Engineer: The target is TsaE, a tRNA threonylcarbamoyladenosine biosynthesis protein from Fundidesulfovibrio, or possibly one domain of it.

Target: MTRIDLPDEAATLALGRALALSLPDGWDRPTALLQAELGSGKTTLARGFVSALPGAQDAEVASPSFNLANVYPTKPPVVHMDLYRLGEGALDDGLEELLEAGHCPGQVALVEWAQFLPGEHTPRERLDIRILHSGAGRLAELTAHGENARRWLTRTLETFYKSG

Starting minibinder, 92 residues: MSYIEFFKELLELARDLAERYKIQVKIRVKSSGGKVVFIIKLSNKDGSMSISLVFDENNEPKVEEGAEEAEKSKIFPPIYRAILRFIRRRRR

Here is the predicted structure of the unmutated complex.
């Protein structure tokens, strides 16, 4: 587990940008699972991510809210899902299978509220990102699962701290 | 085919449309009275539109709303035709 201090919104955006700029080669569907309380900066992180990709000018990043999925026309395309409604007793177990079954080349998945996934349906290869309140700012906790996610995390840290 | 399998294929279509036509695609799913309805919102800088598909496990999904608007749209007609081809491919 890696910890990153995020003193303000700009730092959260910068972490998002670092993640996008550090995508590993050869991973067909890079997946990040975002876990945080309301108002903790998950959507700000996603905005930073999408803003760093080619095609960002055609994307309007917002919390998916009542939409289960927003698909942004970046390169690669980004699938941004929000599982909060599963916690409200909304539809359905099938979204977990989407996270596991993705064989869509060049697709990135950002999944908010991933703590509502049953453990048996959690993707084996993933980057877990937890954003916590910490004093006046935030703390990001990042955990890589699998070789592709470890490469992603390592490159992200290099990018994030080097841009300073 | 289950609605889960349909949603997986719909997400693949949405990714392809987003990349090909540089549009944003939003997907909402509702369930009421044994029906599953997928609401697909397509948008770009020039406008937006929505299409509703009623899923039926045993039959071809049907466009419930948005077909006429989609066919008359100067922005989205090729996208609507792509959605129709997607629907028809499920009826081998």
């Amino acid at each position: 587990m890696t910890r990153i201090d995020l003193p303000d919104e700009a730092a959260t955006l910068a972490l998002g940008r670092a993640l996008a700029l550090s995508l590993p080669d050869g991973w067909d569907r890079p997946t990040a699972l975002l876990q945080a309380e309301l108002g903790s900066g998950k959507t700000t992180l996603a905005r930073g991510f999408v803003s760093a990709l080619p095609g960002a000018q055609d994307a309007e990043v917002a919390s998916p809210s009542f939409n289960l999925a927003n698909v942004y026309p970046t390169k690669p395309p980004v699938v941004h899902m929000d599982l909060y409604r599963l916690g409200e007793g909304a539809l359905d177990d099938g979204l977990e299978e989407l996270l596991e079954a993705g064989h869509c080349p060049g697709q990135v998945a950002l999944v908010e509220w991933a703590q509502f996934l049953p453990g048996e349906h959690t993707p084996r290869e993933r980057l877990d990102i937890r954003i916590l309140h910490s004093g006046a700012g935030r703390l990001a906790e990042l955990t890589a699962h699998g070789e592709n996610a470890r490469r992603w995390l390592t490159r992200t840290l290099e990018t994030f701290y080097k841009s300073g | 085919m289950s609605y889960i399998e349909f949603f997986k294929e719909l997400l693949e279509l949405a990714r392809d449309l987003a990349e090909r036509y540089k549009i944003q695609v939003k997907i909402r799913v509702k369930s009421s009275g044994g029906k599953v309805v997928f609401i697909i919102k397509l948008s770009n800088k020039d406008g937006s539109m929505s299409i509703s598909l009623v899923f039926d496990e045993n039959n071809e999904p049907k466009v419930e709303e948005g077909a006429e608007e989609a066919e008359k749209s100067k922005i989205f007609p090729p996208i609507y035709r792509a959605i129709l081809r997607f629907i028809r491919r499920r009826r081998r």

Where is the site?

Analyst: Along target strand L68–Y72, nearby loops and the helix bearing L98, facing the binder's first helix and strand. All structures and effects on binding here are computational predictions, not measurements.

Engineer: The first trial makes R28W and K45Y. Binder R28 rests on target F66 and N67; K45 has no steady partner. Is the predicted change neutral?

Analyst: No, detrimental. W28 keeps only N67, and Y45 finds no partner. Losing F66 may contribute.

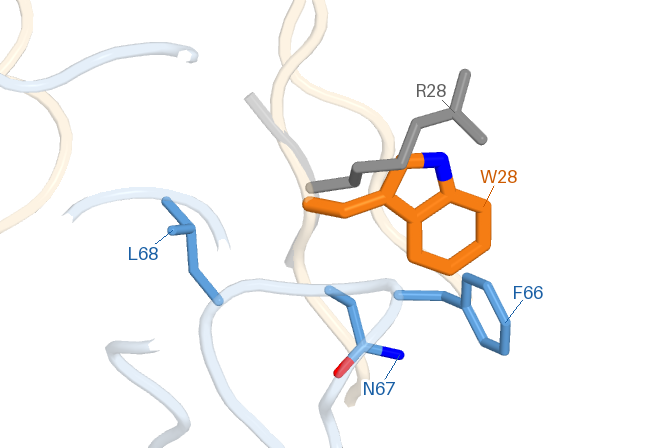
R28W beside target F66 and N67, with the old side chain gray, the new orange and target residues blue. Here and below, any dashes link polar atoms that lie close in one sampled model; some don't hold up in repeat predictions, and the text doesn't count them.

Engineer: Take E12M and Q24E. Binder E12 touches target C104; Q24 hydrogen-bonds to E60's backbone and lies against Y72. Would the modelled grip loosen?

Analyst: Yes. M12 leaves C104. E24 keeps its contacts, but a negative charge near target E60 may be unfavorable.

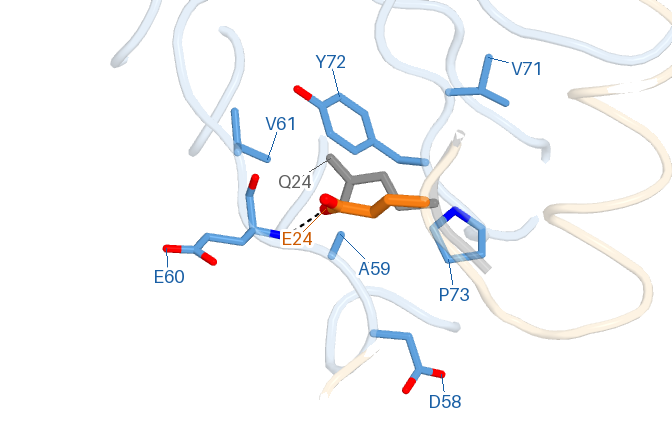
Q24E near target E60 and Y72.

Engineer: Consider Y3Q, I4F, R15D and V25A. Their old target partners are, respectively, D92; G94 and E97; P77, C104 and Q107; and V71's backbone. Is predicted binding stronger or weaker?

Analyst: Much weaker, with no reliable placement. Four contact positions change at once, so none can be singled out.

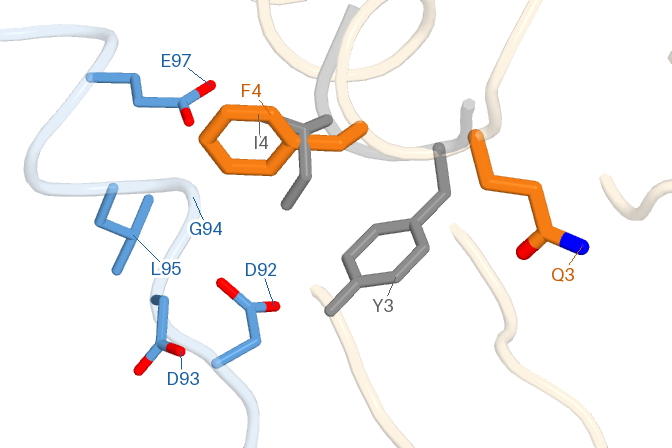
I4F and Y3Q laid onto the earlier pose, near target D92, G94 and E97.

Engineer: Evaluate Y3F, K8N, I23M and R28I. Binder Y3 meets target D92, K8 meets L98, I23 grazes V71 and P73, and R28 meets F66 and N67. Better, worse or equivalent?

Analyst: Predicted equivalent, in a different pose, so the start stays. F3 reaches target G94, E97 and L98, and N8 hydrogen-bonds to Q107 and H103's backbone. M23 loses touch and I28 keeps only N67, perhaps cancelling those gains.

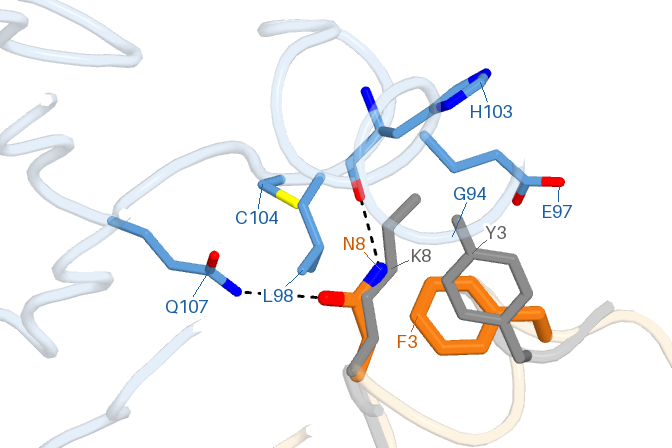
Y3F and K8N near target L98, H103 and Q107, with the old binder laid onto the new pose.

Engineer: With Y3P and L42V, binder Y3 is the one touching target D92; L42 lacks a steady partner. Would this bind weaker than the running best, or stronger?

Analyst: Stronger, by prediction, so both carry forward. Neither new residue holds the target, but binder F7 gains target M81. The helix may settle differently.

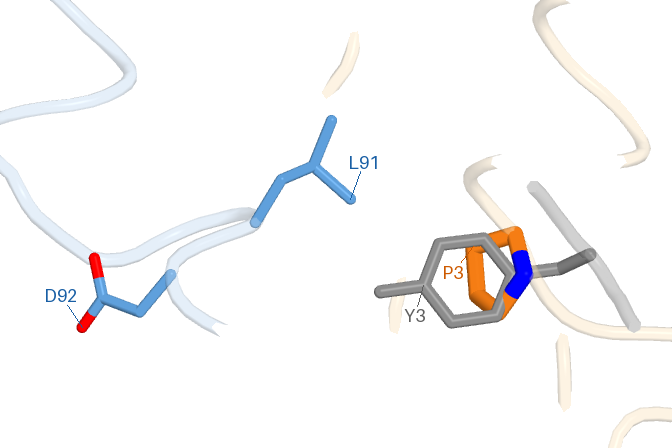
Y3P near target L91 and D92.

Engineer: Weaker or stronger with S31K and N59E? Binder S31 brushes target A90, and N59 has no steady contact.

Analyst: Predicted weaker. Neither replacement engages, while binder F7 loses target M81 and V29 loses L68. Any effect seems indirect.

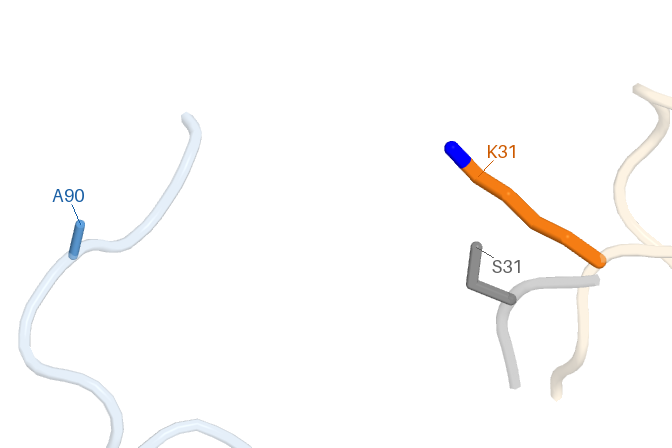
S31K near target A90.

Engineer: Binder F7 sits against target L68, M81 and L98, and V29 against L68. Is F7N with V29I neutral?

Analyst: No, it's predicted to be very detrimental. I29 adds target L95 and L98, but N7 only hydrogen-bonds to L98's backbone. A small polar group probably covers this greasy patch poorly.

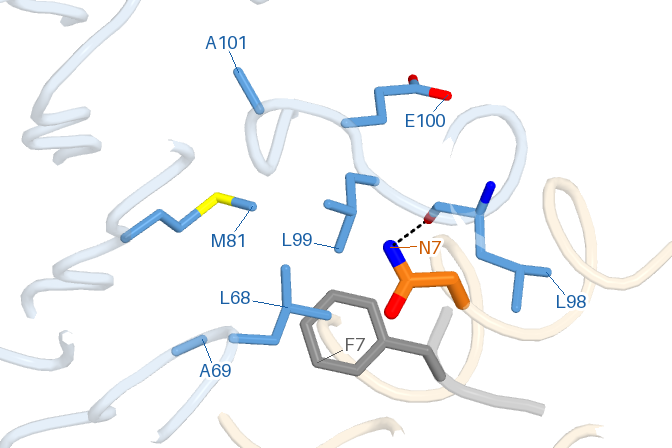
F7N among target L68, M81 and L98.

Engineer: Binder I4 contacts target E97 and L98; L11 skims A69, V71, V79 and G102. Would I4W with L11W lose grip?

Analyst: Yes, a large predicted loss. W4 touches only G94. W11 meets A69, V79 and A101, hydrogen-bonding to A101's backbone, but binder F7, A14 and E19 each lose a contact. The bulky rings may displace the helix.

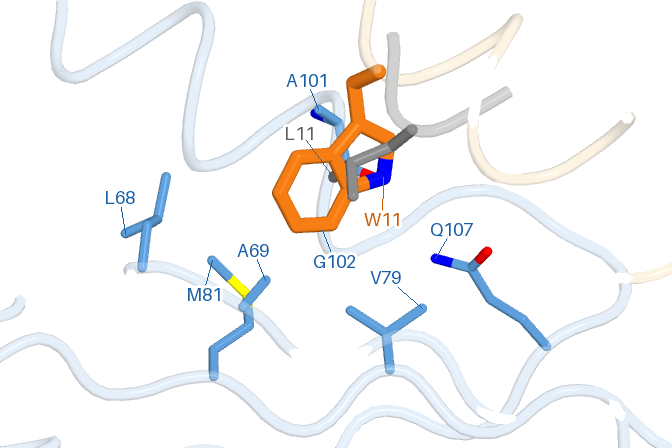
L11W near target A69, V79 and A101.

Engineer: Pick the word for F7R with K26F: stronger or weaker? Binder F7 has target L68, M81 and L98; K26 grazes N67, A69 and N70.

Analyst: Far weaker, as modelled. R7 hydrogen-bonds to D93's backbone but drops M81, while F26 lies on N67 and N70. Placing charge among hydrophobic side chains is probably costly.

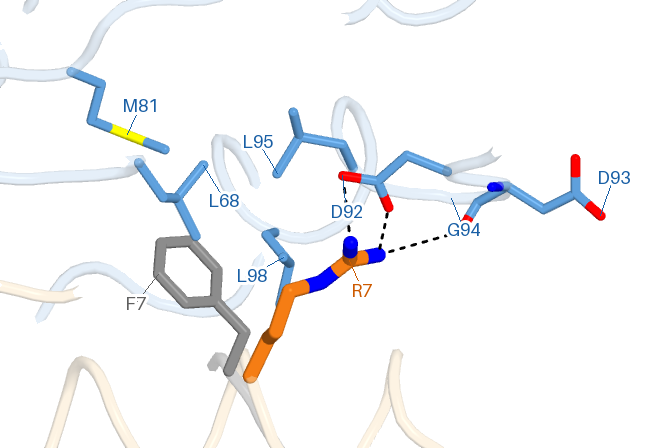
F7R near target L68, D93 and L98.

Engineer: Evaluate I4R, L11P, Q24Y and V25I. Binder I4 touches target E97 and L98, L11 skims the V79 area, Q24 holds E60 and Y72, and V25 pairs with V71's backbone.

Analyst: A much worse predicted binder, and the pose shifts. R4 keeps E97, P11 meets V71 and P77, and Y24 and I25 move to Q57 and P73. Binder F7 loses L68 and M81. Proline may distort the helix, though nothing isolates it.

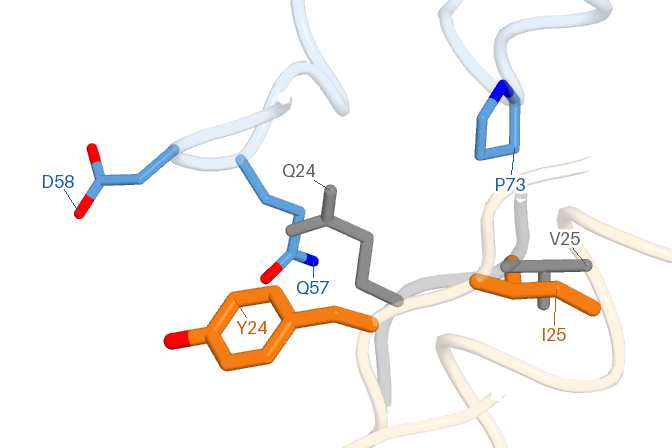
Q24Y and V25I near target Q57 and P73, with the old binder laid onto the new pose.

Engineer: Binder E19 touches target P77, and V29 touches L68. Would E19W with V29I bind weaker or stronger than the running best?

Analyst: Roughly equal in prediction, so neither is kept. W19 moves to target P73, T74 and K75; I29 stays on L68. V29I appears tolerable, which points to F7N for the earlier loss.

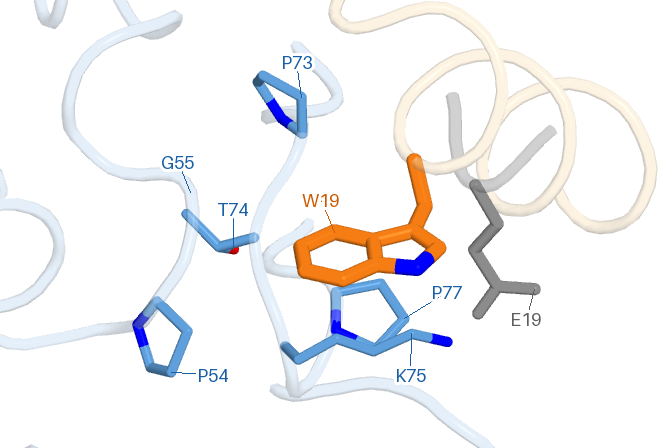
E19W beside target P73, T74 and K75.

Engineer: Weaker or stronger with L11Y, Q24E, K30R and S31K? Binder L11 skims the target's V79 area, Q24 holds E60 and Y72, K30 has no steady partner, and S31 brushes A90.

Analyst: Predicted far weaker, without a dependable pose. Tyrosine might crowd position 11, but Q24E and S31K also appear in earlier losses.

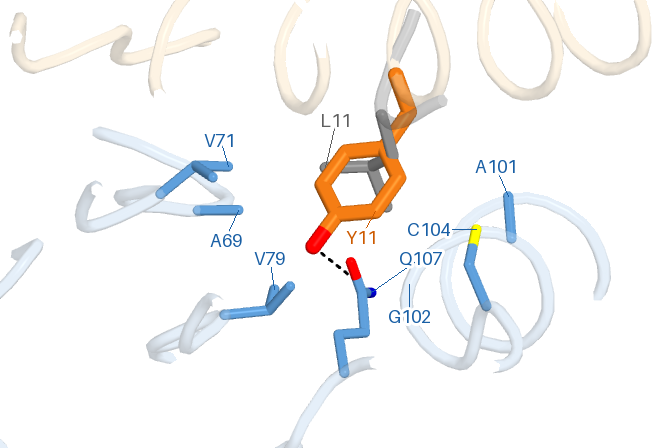
L11Y near target A69, V71 and V79.

Engineer: Binder E12 only grazes target C104, and K26 grazes N67, A69 and N70. Is E12L with K26R neutral?

Analyst: No, it's predicted to be beneficial, and both join the running best. L12 settles against C104, and R26 forms a salt bridge with target E60, plausibly through arginine's longer reach. Either could be responsible.

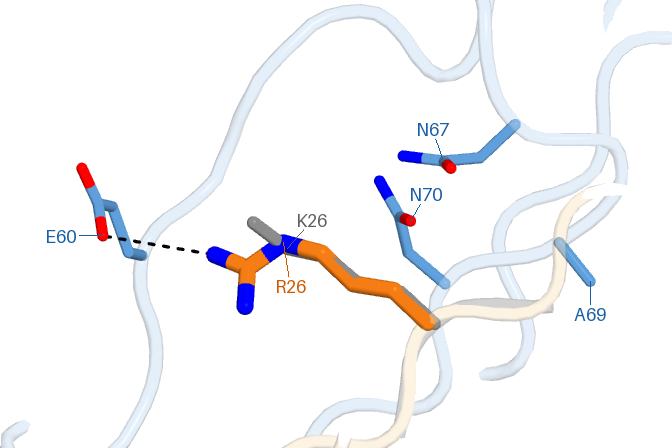
K26R near target E60, N67 and N70.

Engineer: Would I4T, A14P, A18Q and Q24L loosen the grip? Binder I4 covers target L91, G94, E97 and L98; A14 meets V71, A18 meets P73, and Q24 holds E60 and Y72.

Analyst: Yes, sharply, in prediction, and no trustworthy pose emerges. A mid-helix proline, less hydrophobic cover and losing glutamine's amide are all suspects.

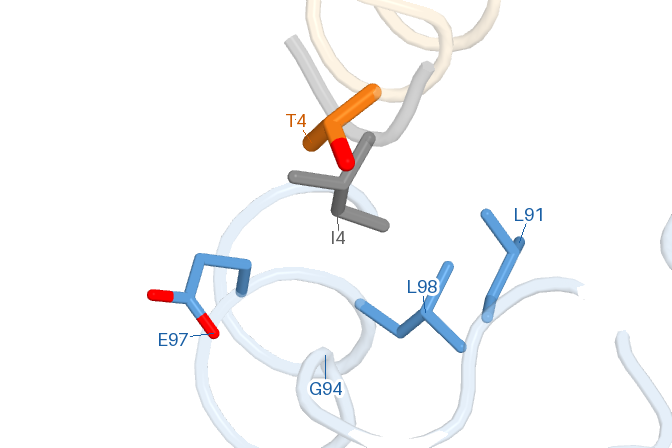
I4T laid onto the earlier pose, near target L91, E97 and L98.

Engineer: Stronger or weaker for K22G with V36T? Binder K22 brushes target D58 and P73; V36 touches A90.

Analyst: Neither; the prediction is about equal, and the running best stands. G22 brushes the same pair and T36 lets go of A90, suggesting these contacts are peripheral.

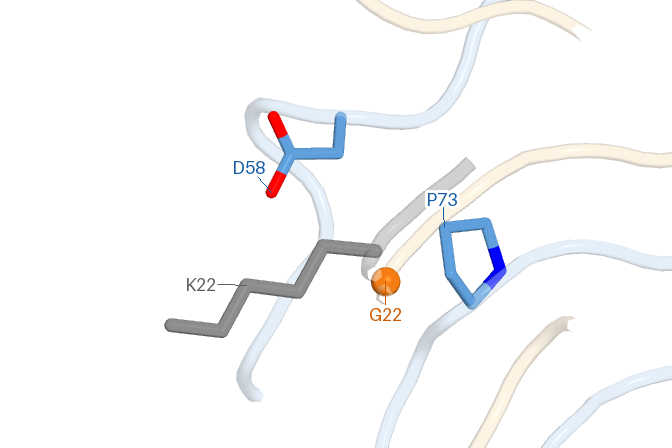
K22G near target D58 and P73.

Engineer: Evaluate A18L with R28N. Binder A18 sits on target P73, and R28 on F66.

Analyst: A worse predicted binder. L18 adds V71, and N28 hydrogen-bonds to R85 and F66's backbone. Yet binder I4 loses target L91, L11 loses A101, and K8 loses its E100 salt bridge. The new contacts may come at the helix's expense.

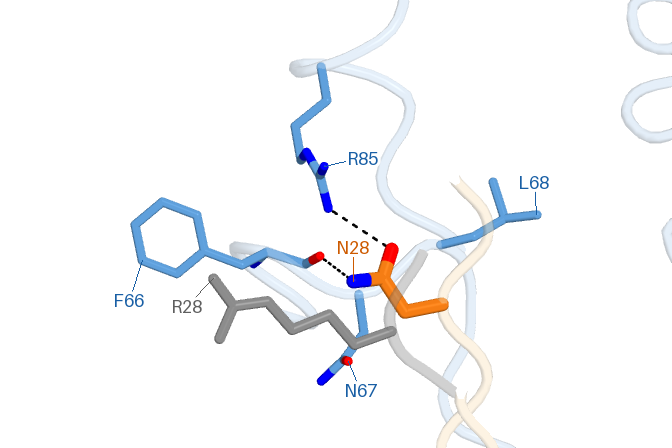
R28N near target F66, N67 and R85.

Engineer: Binder F7 now spans target L68, A69, M81, L98 and A101, with A18 on P73. Would F7L with A18P bind weaker or stronger?

Analyst: Weaker, the prediction says. L7 keeps only L68 and L98, and P18 leaves P73. Leucine probably underfills the patch, and proline may disturb the helix.

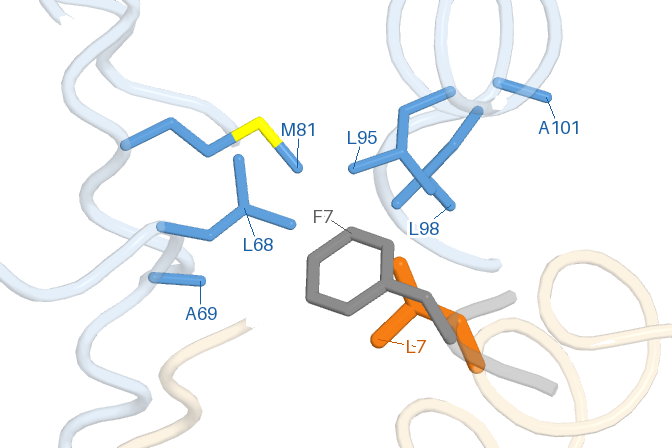
F7L among target L68, M81 and L98.

Engineer: Weaker or stronger with E19M, I23V, K74E and A82R? Binder E19 touches target P77, I23 grazes V71 and P73, and the others lack steady contacts.

Analyst: Predicted stronger, so all four stay. M19 and V23 keep the same partners; E74 and R82 have none. Binder L11 gains target V79 and R15 hydrogen-bonds to Q107, though L12 leaves C104 and I4 leaves L98. Methionine may suit P77's nonpolar ring, but the contacts don't settle the cause.

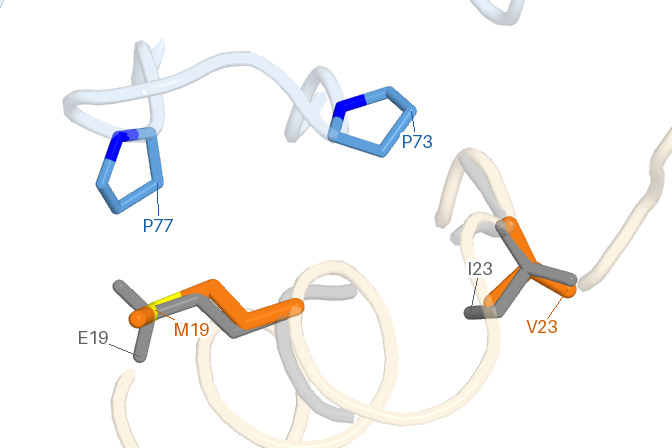
E19M and I23V near target P73 and P77.

Engineer: Which design is best overall?

Analyst: That one, predicted to bind far better than the start. It carries Y3P, E12L, E19M, I23V, K26R, L42V, K74E and A82R.

Final sequence: MSPIEFFKELLLLARDLAMRYKVQVRIRVKSSGGKVVFIIKVSNKDGSMSISLVFDENNEPKVEEGAEEAEKSEIFPPIYRRILRFIRRRRR

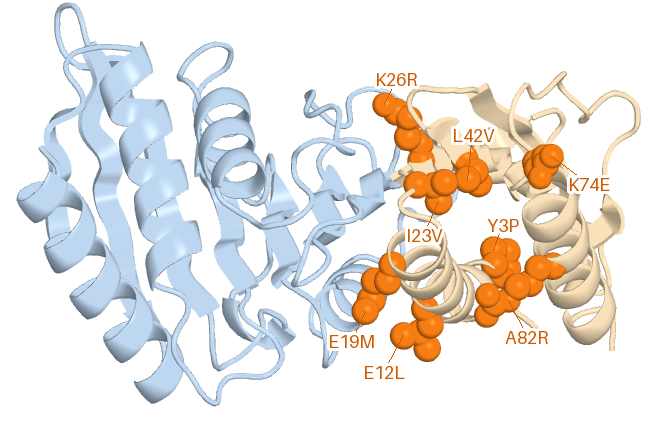
The final complex, target pale blue and binder pale orange, with side chains changed from the start as orange spheres.

Engineer: What does this target want from a binder?

Analyst: The predictions favor a paired strand beside a snug hydrophobic helix face. Binder V25 and I27 make backbone hydrogen bonds with target V71, A69 and L68. Phenylalanine at binder position 7 covers the patch around target L68, M81 and L98, supported by aliphatic I4, L11 and V29. Small A14 and A18 fit against target V71 and P73.

Around that core, the favored design meets target acids with positive side chains: K8 with E97 and E100, R26 with E60, and R28 with E88. Binder Q24 hydrogen-bonds to target E60's backbone, and R15 to Q107 and P105's backbone.

The predictions discourage smaller or charged residues at binder position 7, large rings at 4 and 11, glutamate at 24, and proline at 11, 14 or 18, although each comes from a combination of edits. Extra contacts at one position often accompany losses along the helix, so judge the whole interface.